Refining a nanobody against a putative transcriptional regulator

The target is a putative transcriptional regulator from Enterobacteriaceae.

Target sequence, possibly a single domain: MQREDVLGEALKLLELQGIANTTLEMVAERVDYPLDELRRFWPDKEAILYDALRYLSQQIDVWRRQLMLDETQTAEQKVAGTLSGVIGVR

Starting nanobody, numbered sequentially along the chain: QVQLQESGGGLVQAGGSLRLSCAASGNTDSIIGAGWYRQAPGKERELVAGIVSLAGTGYADSVKGRFTISRDNAKNTVYLQMNSLKPEDTAVYYCAVTALPTRGRGSAEQYWGQGTQVTVSS

Here is the predicted structure of the unmutated complex.
């Protein structure tokens, strides 16, 4: 099971039903992988969602660079700000 | 492994409106972002609007307030509503999407439509 495949499925769940309705168990079911094994890499929901959002940020780089040329704030900075709010930091 | 089909271009008078459509088929659940680019004669292709999973929408300054990007997930279609069109908006408009790789296949890939001409007359 590729790390990126798991993160991709987590992103699909986030988009479909949001953070509150997404669980690590749901991700394990989508990738057909034992939950206990998944928890070795991501102990809880917050861990996998942090990595999933970071993965997303890396994949949208083409839009980030082009929007950067026309805006005052990077797409990466906007995504990072969203992640801080999502994780409940402060 | 994503195919894009564009429609809705044409000739319109300044001040008018057009709605571009981009229908996606294939591995559409892997799409994490979609956008509209345009290229006028003698100019570089530019991103004018984008819609990104979990991050929302973005617009070039030259089209803010006039253009609206949206999507209909049930139809796997992305739209660009273009209002208050100006002669400067004359260009070939391209739909593009970014899709996460198929399992074990590397980096995200970008797919492009064939382009549709938009011509805005005075």

All structures and outcomes here are computed predictions, not measurements, and real binding may differ.

1. Once G33Y is introduced into the binder, the predicted interaction with the target weakens. This CDR1 glycine only grazes target W63, and with tyrosine the binder can no longer be placed reliably. A large ring probably lacks room here, so the starting design remains the baseline, the best design so far.

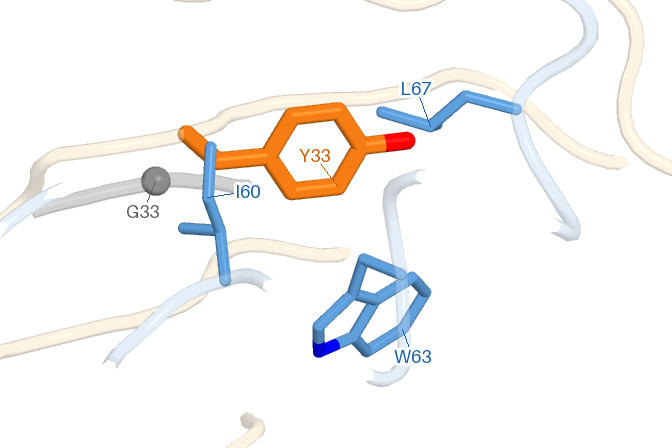
G33Y is shown with the old residue in gray, the new side chain in orange and target I60, W63 and L67 in blue. The close-ups each come from a single predicted structure, whose polar contacts are dashed; some don't hold up in repeat predictions, and the text doesn't count them.

2. Next comes R103W, and the predicted verdict is neutral. The CDR3 arginine rests against target D5, while tryptophan also reaches target M1 and V31, and binder T98 gains a hydrogen bond to target W63. Extra contacts need not make a better design, and the replacement is set aside.

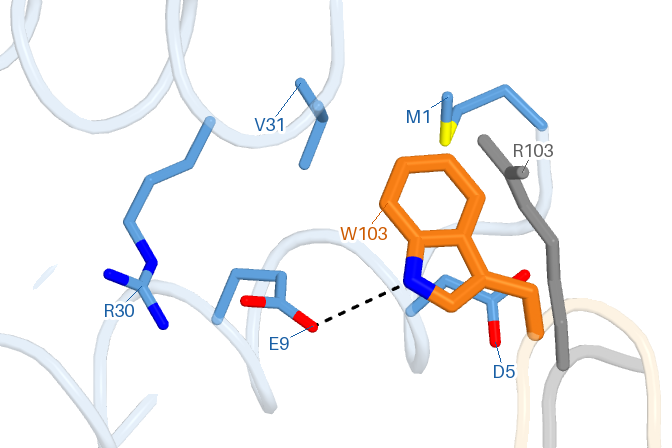
R103W is shown with target M1, D5 and V31.

3. L54P/P101G/R103V seems to diminish predicted affinity greatly. In the baseline, CDR2 residue L54 nestles against target L14 and L56, while in CDR3, P101 skims target Y55 and R103 meets target D5. The variant yields no dependable complex and is dropped. Lost leucine packing or altered loop shapes could be responsible.

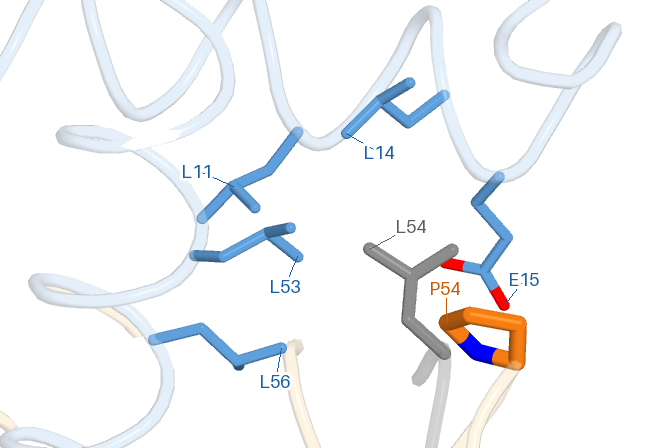
L54P is overlaid on the baseline pose near target L14, E15 and L56.

4. With L54E/G58N/A108R, the modelled interaction weakens sharply. No clear binding arrangement emerges, and the baseline stands. A charge replaces the hydrophobic L54, CDR2 position 58 gains a side chain near target L67, and a long arginine replaces CDR3 residue A108, which lies against target Q59 and hydrogen-bonds to it through the backbone. Any of these might hurt.

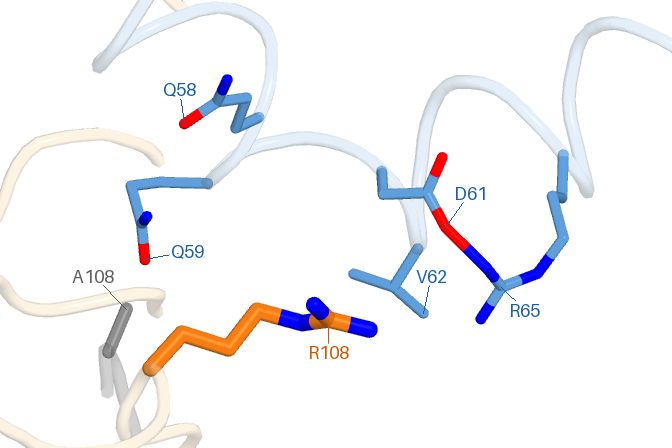
A108R is overlaid on the baseline pose near target Q59, V62 and R65.

5. For Y59G, the computed verdict is neutral. The CDR2 tyrosine makes only marginal contact with target L67. Glycine forms a main-chain hydrogen bond with the backbone of target M68, but binder S53 loses its bond to target E15. The two effects may cancel, and Y59 stays.

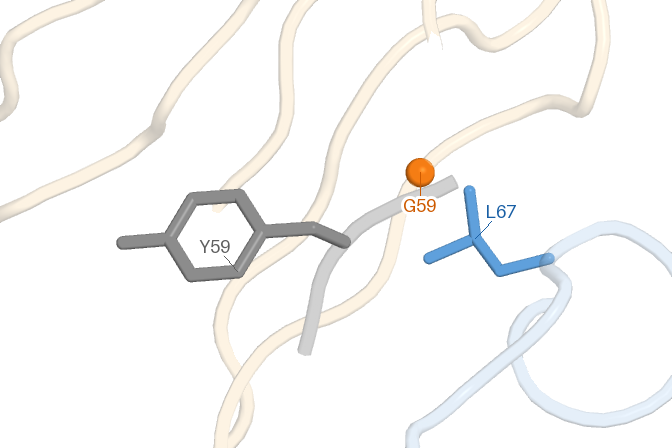
Y59G is shown beside target L67.

6. L54D appears to cut predicted affinity severely. The variant has no trustworthy placement and is discarded. This step isolates binder position 54, where a short, charged aspartate is presumably a poor partner for target L14 and L56. Burying a carboxylate among leucines strips away its water without compensation.

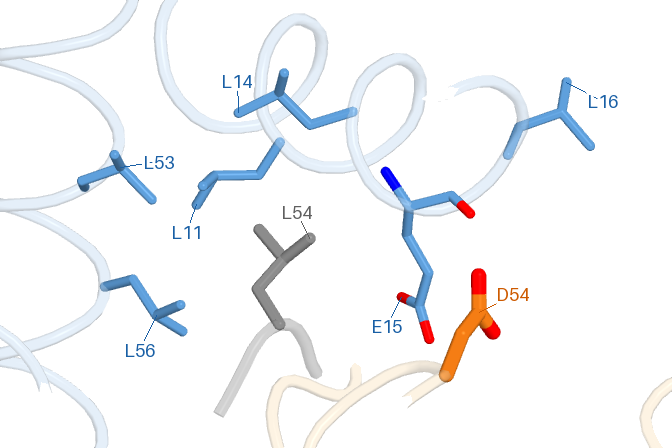
L54D is overlaid on the baseline pose near target L14, E15 and L56.

7. Once I32M/G33Q/L100V is introduced, the predicted interaction weakens. In the baseline, I32 of CDR1 fits against target L56, Q59 and I60, and L100 of CDR3 against target Y55 and Q59. Reshaping both while enlarging G33 leaves the complex uncertain. The loss cannot be assigned to one replacement, and none is kept.

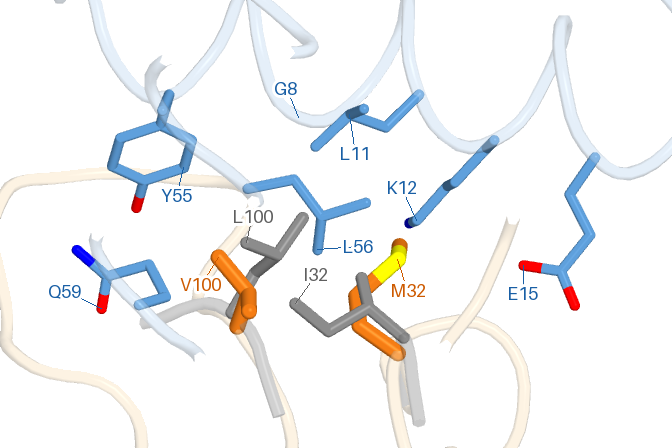
I32M and L100V are shown with target Y55, L56 and Q59.

8. The verdict on L54I/L100F is a large predicted loss. Both binder leucines give way to other hydrophobic residues, yet no reliable complex results, and the baseline holds. Shape probably matters at one or both sites, since isoleucine branches closer to the backbone and phenylalanine is larger and flatter.

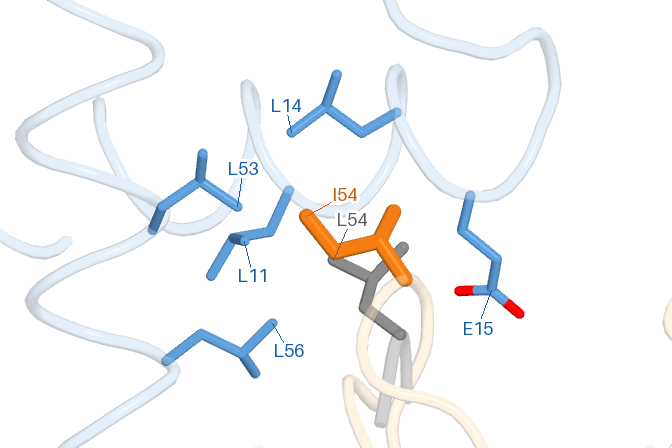
L54I is shown with target L14, L53 and L56.

9. Y59S seems to leave predicted affinity intact. Serine, like tyrosine, merely brushes target L67, and it is not adopted. Together with step 5, this suggests that the binder's tyrosine ring contributes little.

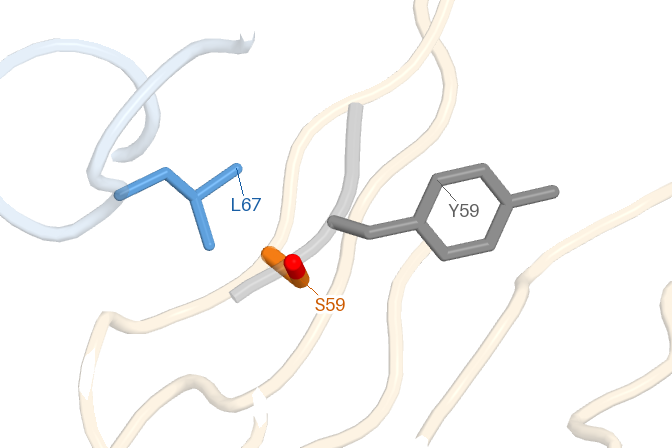
Y59S is shown beside target L67.

10. With T98V, the modelled interaction strengthens greatly. The CDR3 threonine contacts target W63, whereas valine engages both I60 and W63. Binder framework residue Y37 also settles against W63, although binder V52 loses that contact and S53 loses its hydrogen bond to target E15. Valine has a methyl where threonine has a hydroxyl, which probably suits this hydrophobic helix face better. This variant becomes the baseline.

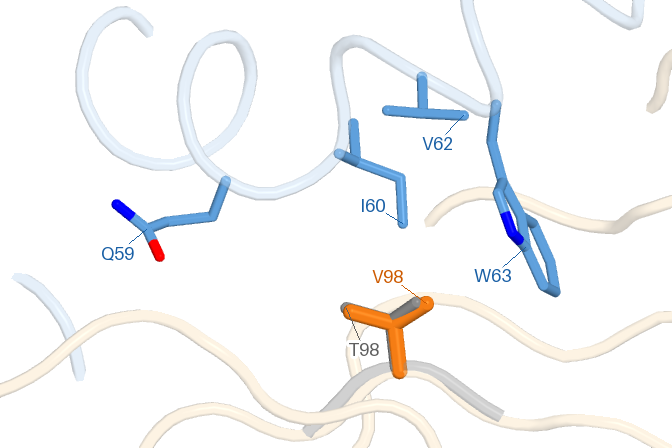
T98V is shown with target I60 and W63.

11. Next is T57A, with a neutral predicted verdict. The CDR2 threonine hardly reaches target L69, and alanine only skirts L69 and D70. Binder D29 loses its salt bridge to target K12, and binder L54 its contact with target L53, without evident net cost. The baseline is unchanged.

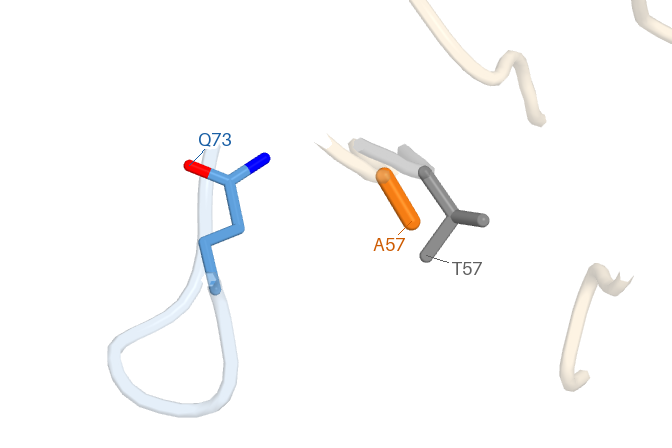
T57A is shown with target Q73.

12. I32V seems to diminish expected affinity. Isoleucine spans target L56, Q59 and I60, but valine, one carbon smaller, retains only L56. Binder V98 also loses target I60, and the salt bridge from binder D29 to target K12 disappears. The extra carbon apparently helps fill the interface, so I32 stays.

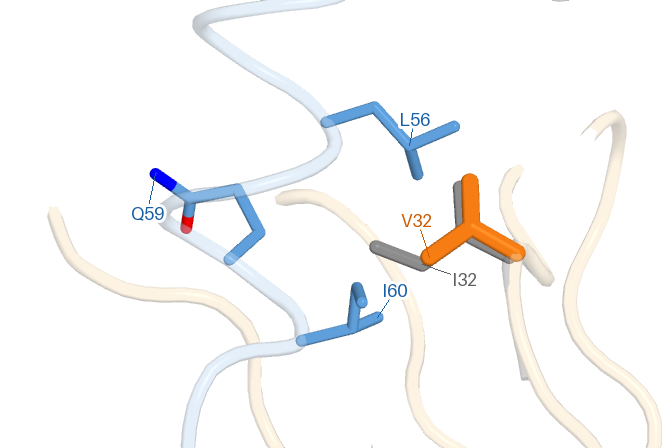
I32V is shown with target L56, Q59 and I60.

13. Once L100V is introduced alone, the predicted interaction weakens drastically. The binder finds no convincing position on the target, and leucine is retained. Valine may be too short, or branch too early, to lie against target Y55 and Q59 as leucine does.

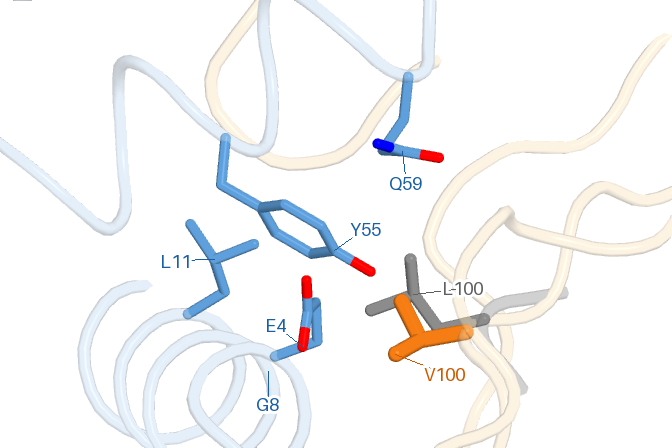
L100V is shown with target Y55 and Q59.

14. For A55M/Y59W, the computed verdict is a gain. In CDR2, A55 has no lasting contact, whereas the long, flexible methionine reaches target L56, S57 and R64. Tryptophan exchanges the faint contact with target L67 for packing against target D70 and a backbone-to-backbone hydrogen bond with target M68. Wider coverage probably helps, though neither replacement is tested alone. Both enter the baseline.

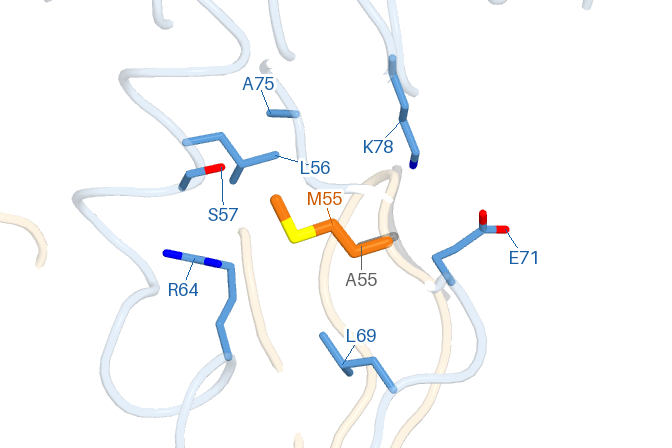
A55M is shown with target L56, S57 and R64.

15. A34W/V52I/T57A seems to enhance predicted affinity. In the current baseline, CDR2 residue V52 touches target I60 and W63, and isoleucine extends this to R64. Binder S53 regains its hydrogen bond to target E15. Binder position 57, by now bonded backbone to backbone with target D70, keeps that bond as alanine. CDR1 position 34 only grazes target W63 before and after, so the contacts reveal no role for the new tryptophan. All three are carried forward, with the credit unresolved.

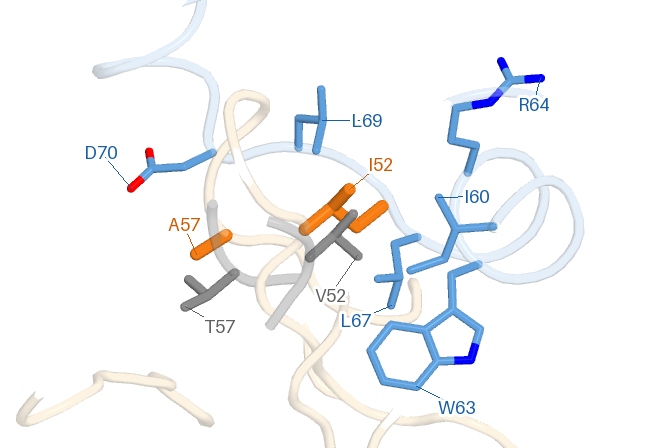
V52I and T57A are shown with target I60, W63, R64 and D70.

16. With G104I, the modelled interaction persists essentially unaltered. The CDR3 glycine hydrogen-bonds through its backbone to target D5, which isoleucine scarcely contacts. That bond therefore looks dispensable, but the replacement offers no advantage and is left out.

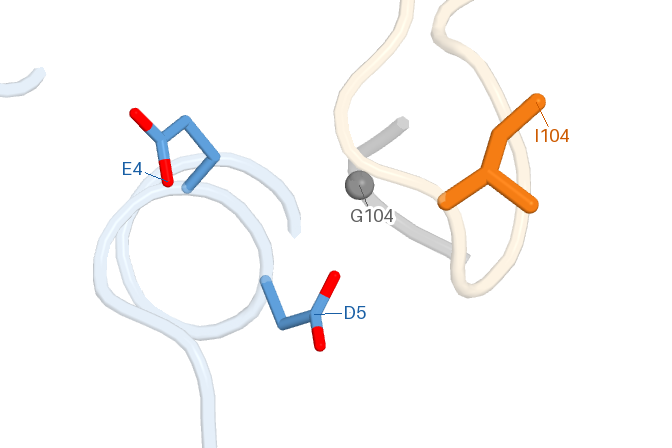
G104I is shown with target E4 and D5.

17. The verdict on I52V/G106L is a predicted loss. Valine keeps target I60 and W63 but gives up R64. CDR3 position 106 stays at the fringe of target Q59, and binder G104 loses its bond to target D5. The result fits a preference for isoleucine at 52, although G106L could also be responsible. Neither is kept.

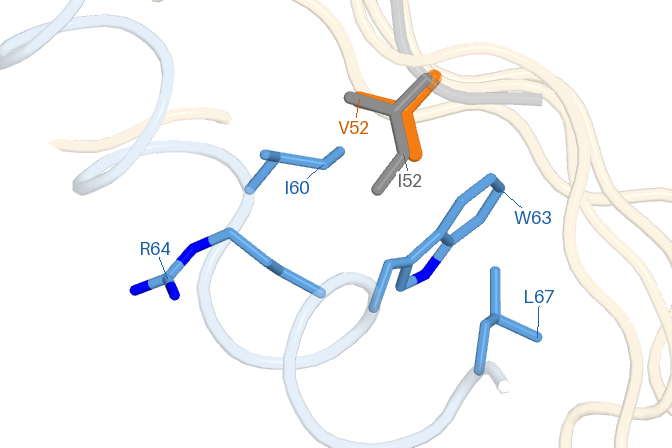
I52V is shown with target I60, W63 and R64.

The best design is the baseline from step 15, carrying A34W/V52I/A55M/T57A/Y59W/T98V. It is predicted to be far better than the start, and its interface is modelled with confidence.

Final nanobody: QVQLQESGGGLVQAGGSLRLSCAASGNTDSIIGWGWYRQAPGKERELVAGIISLMGAGWADSVKGRFTISRDNAKNTVYLQMNSLKPEDTAVYYCAVVALPTRGRGSAEQYWGQGTQVTVSS

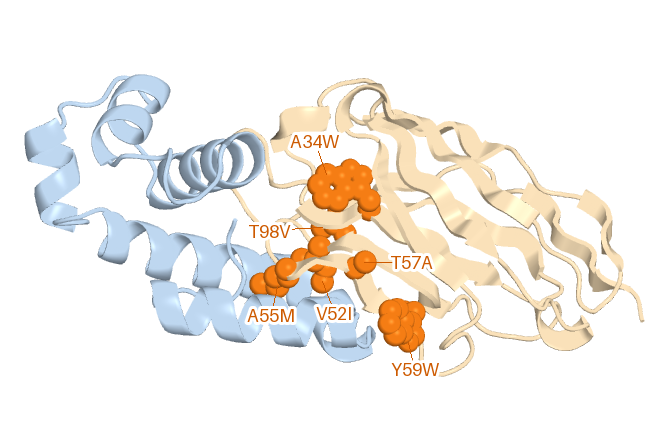
The whole final complex is shown with the target in pale blue, the binder in pale orange and side chains that differ from the start as orange spheres.

The predictions favor a binder that covers the target helix from Y55 to R64 with closely fitted hydrophobic side chains. Single replacements give the clearest support to binder V98 against target I60 and W63, binder I32 against target L56, Q59 and I60, binder L54 against target L14 and L56, and binder L100 against target Y55 and Q59. In CDR2, the larger I52, M55 and W59 are favored too, though only as members of combinations.

Around this core, binder Y37 and L47 lie against target W63, binder S53 and R71 make polar contacts with target E15, and the CDR2 backbone pairs with target M68 and D70. The replacements tried alone at binder positions 103 and 104 make little difference. The predictions argue against a negative charge at binder position 54, against shortening I32 or L100, and against bulk at G33. Even an exchange of one hydrophobic residue for another calls for attention to length and branching.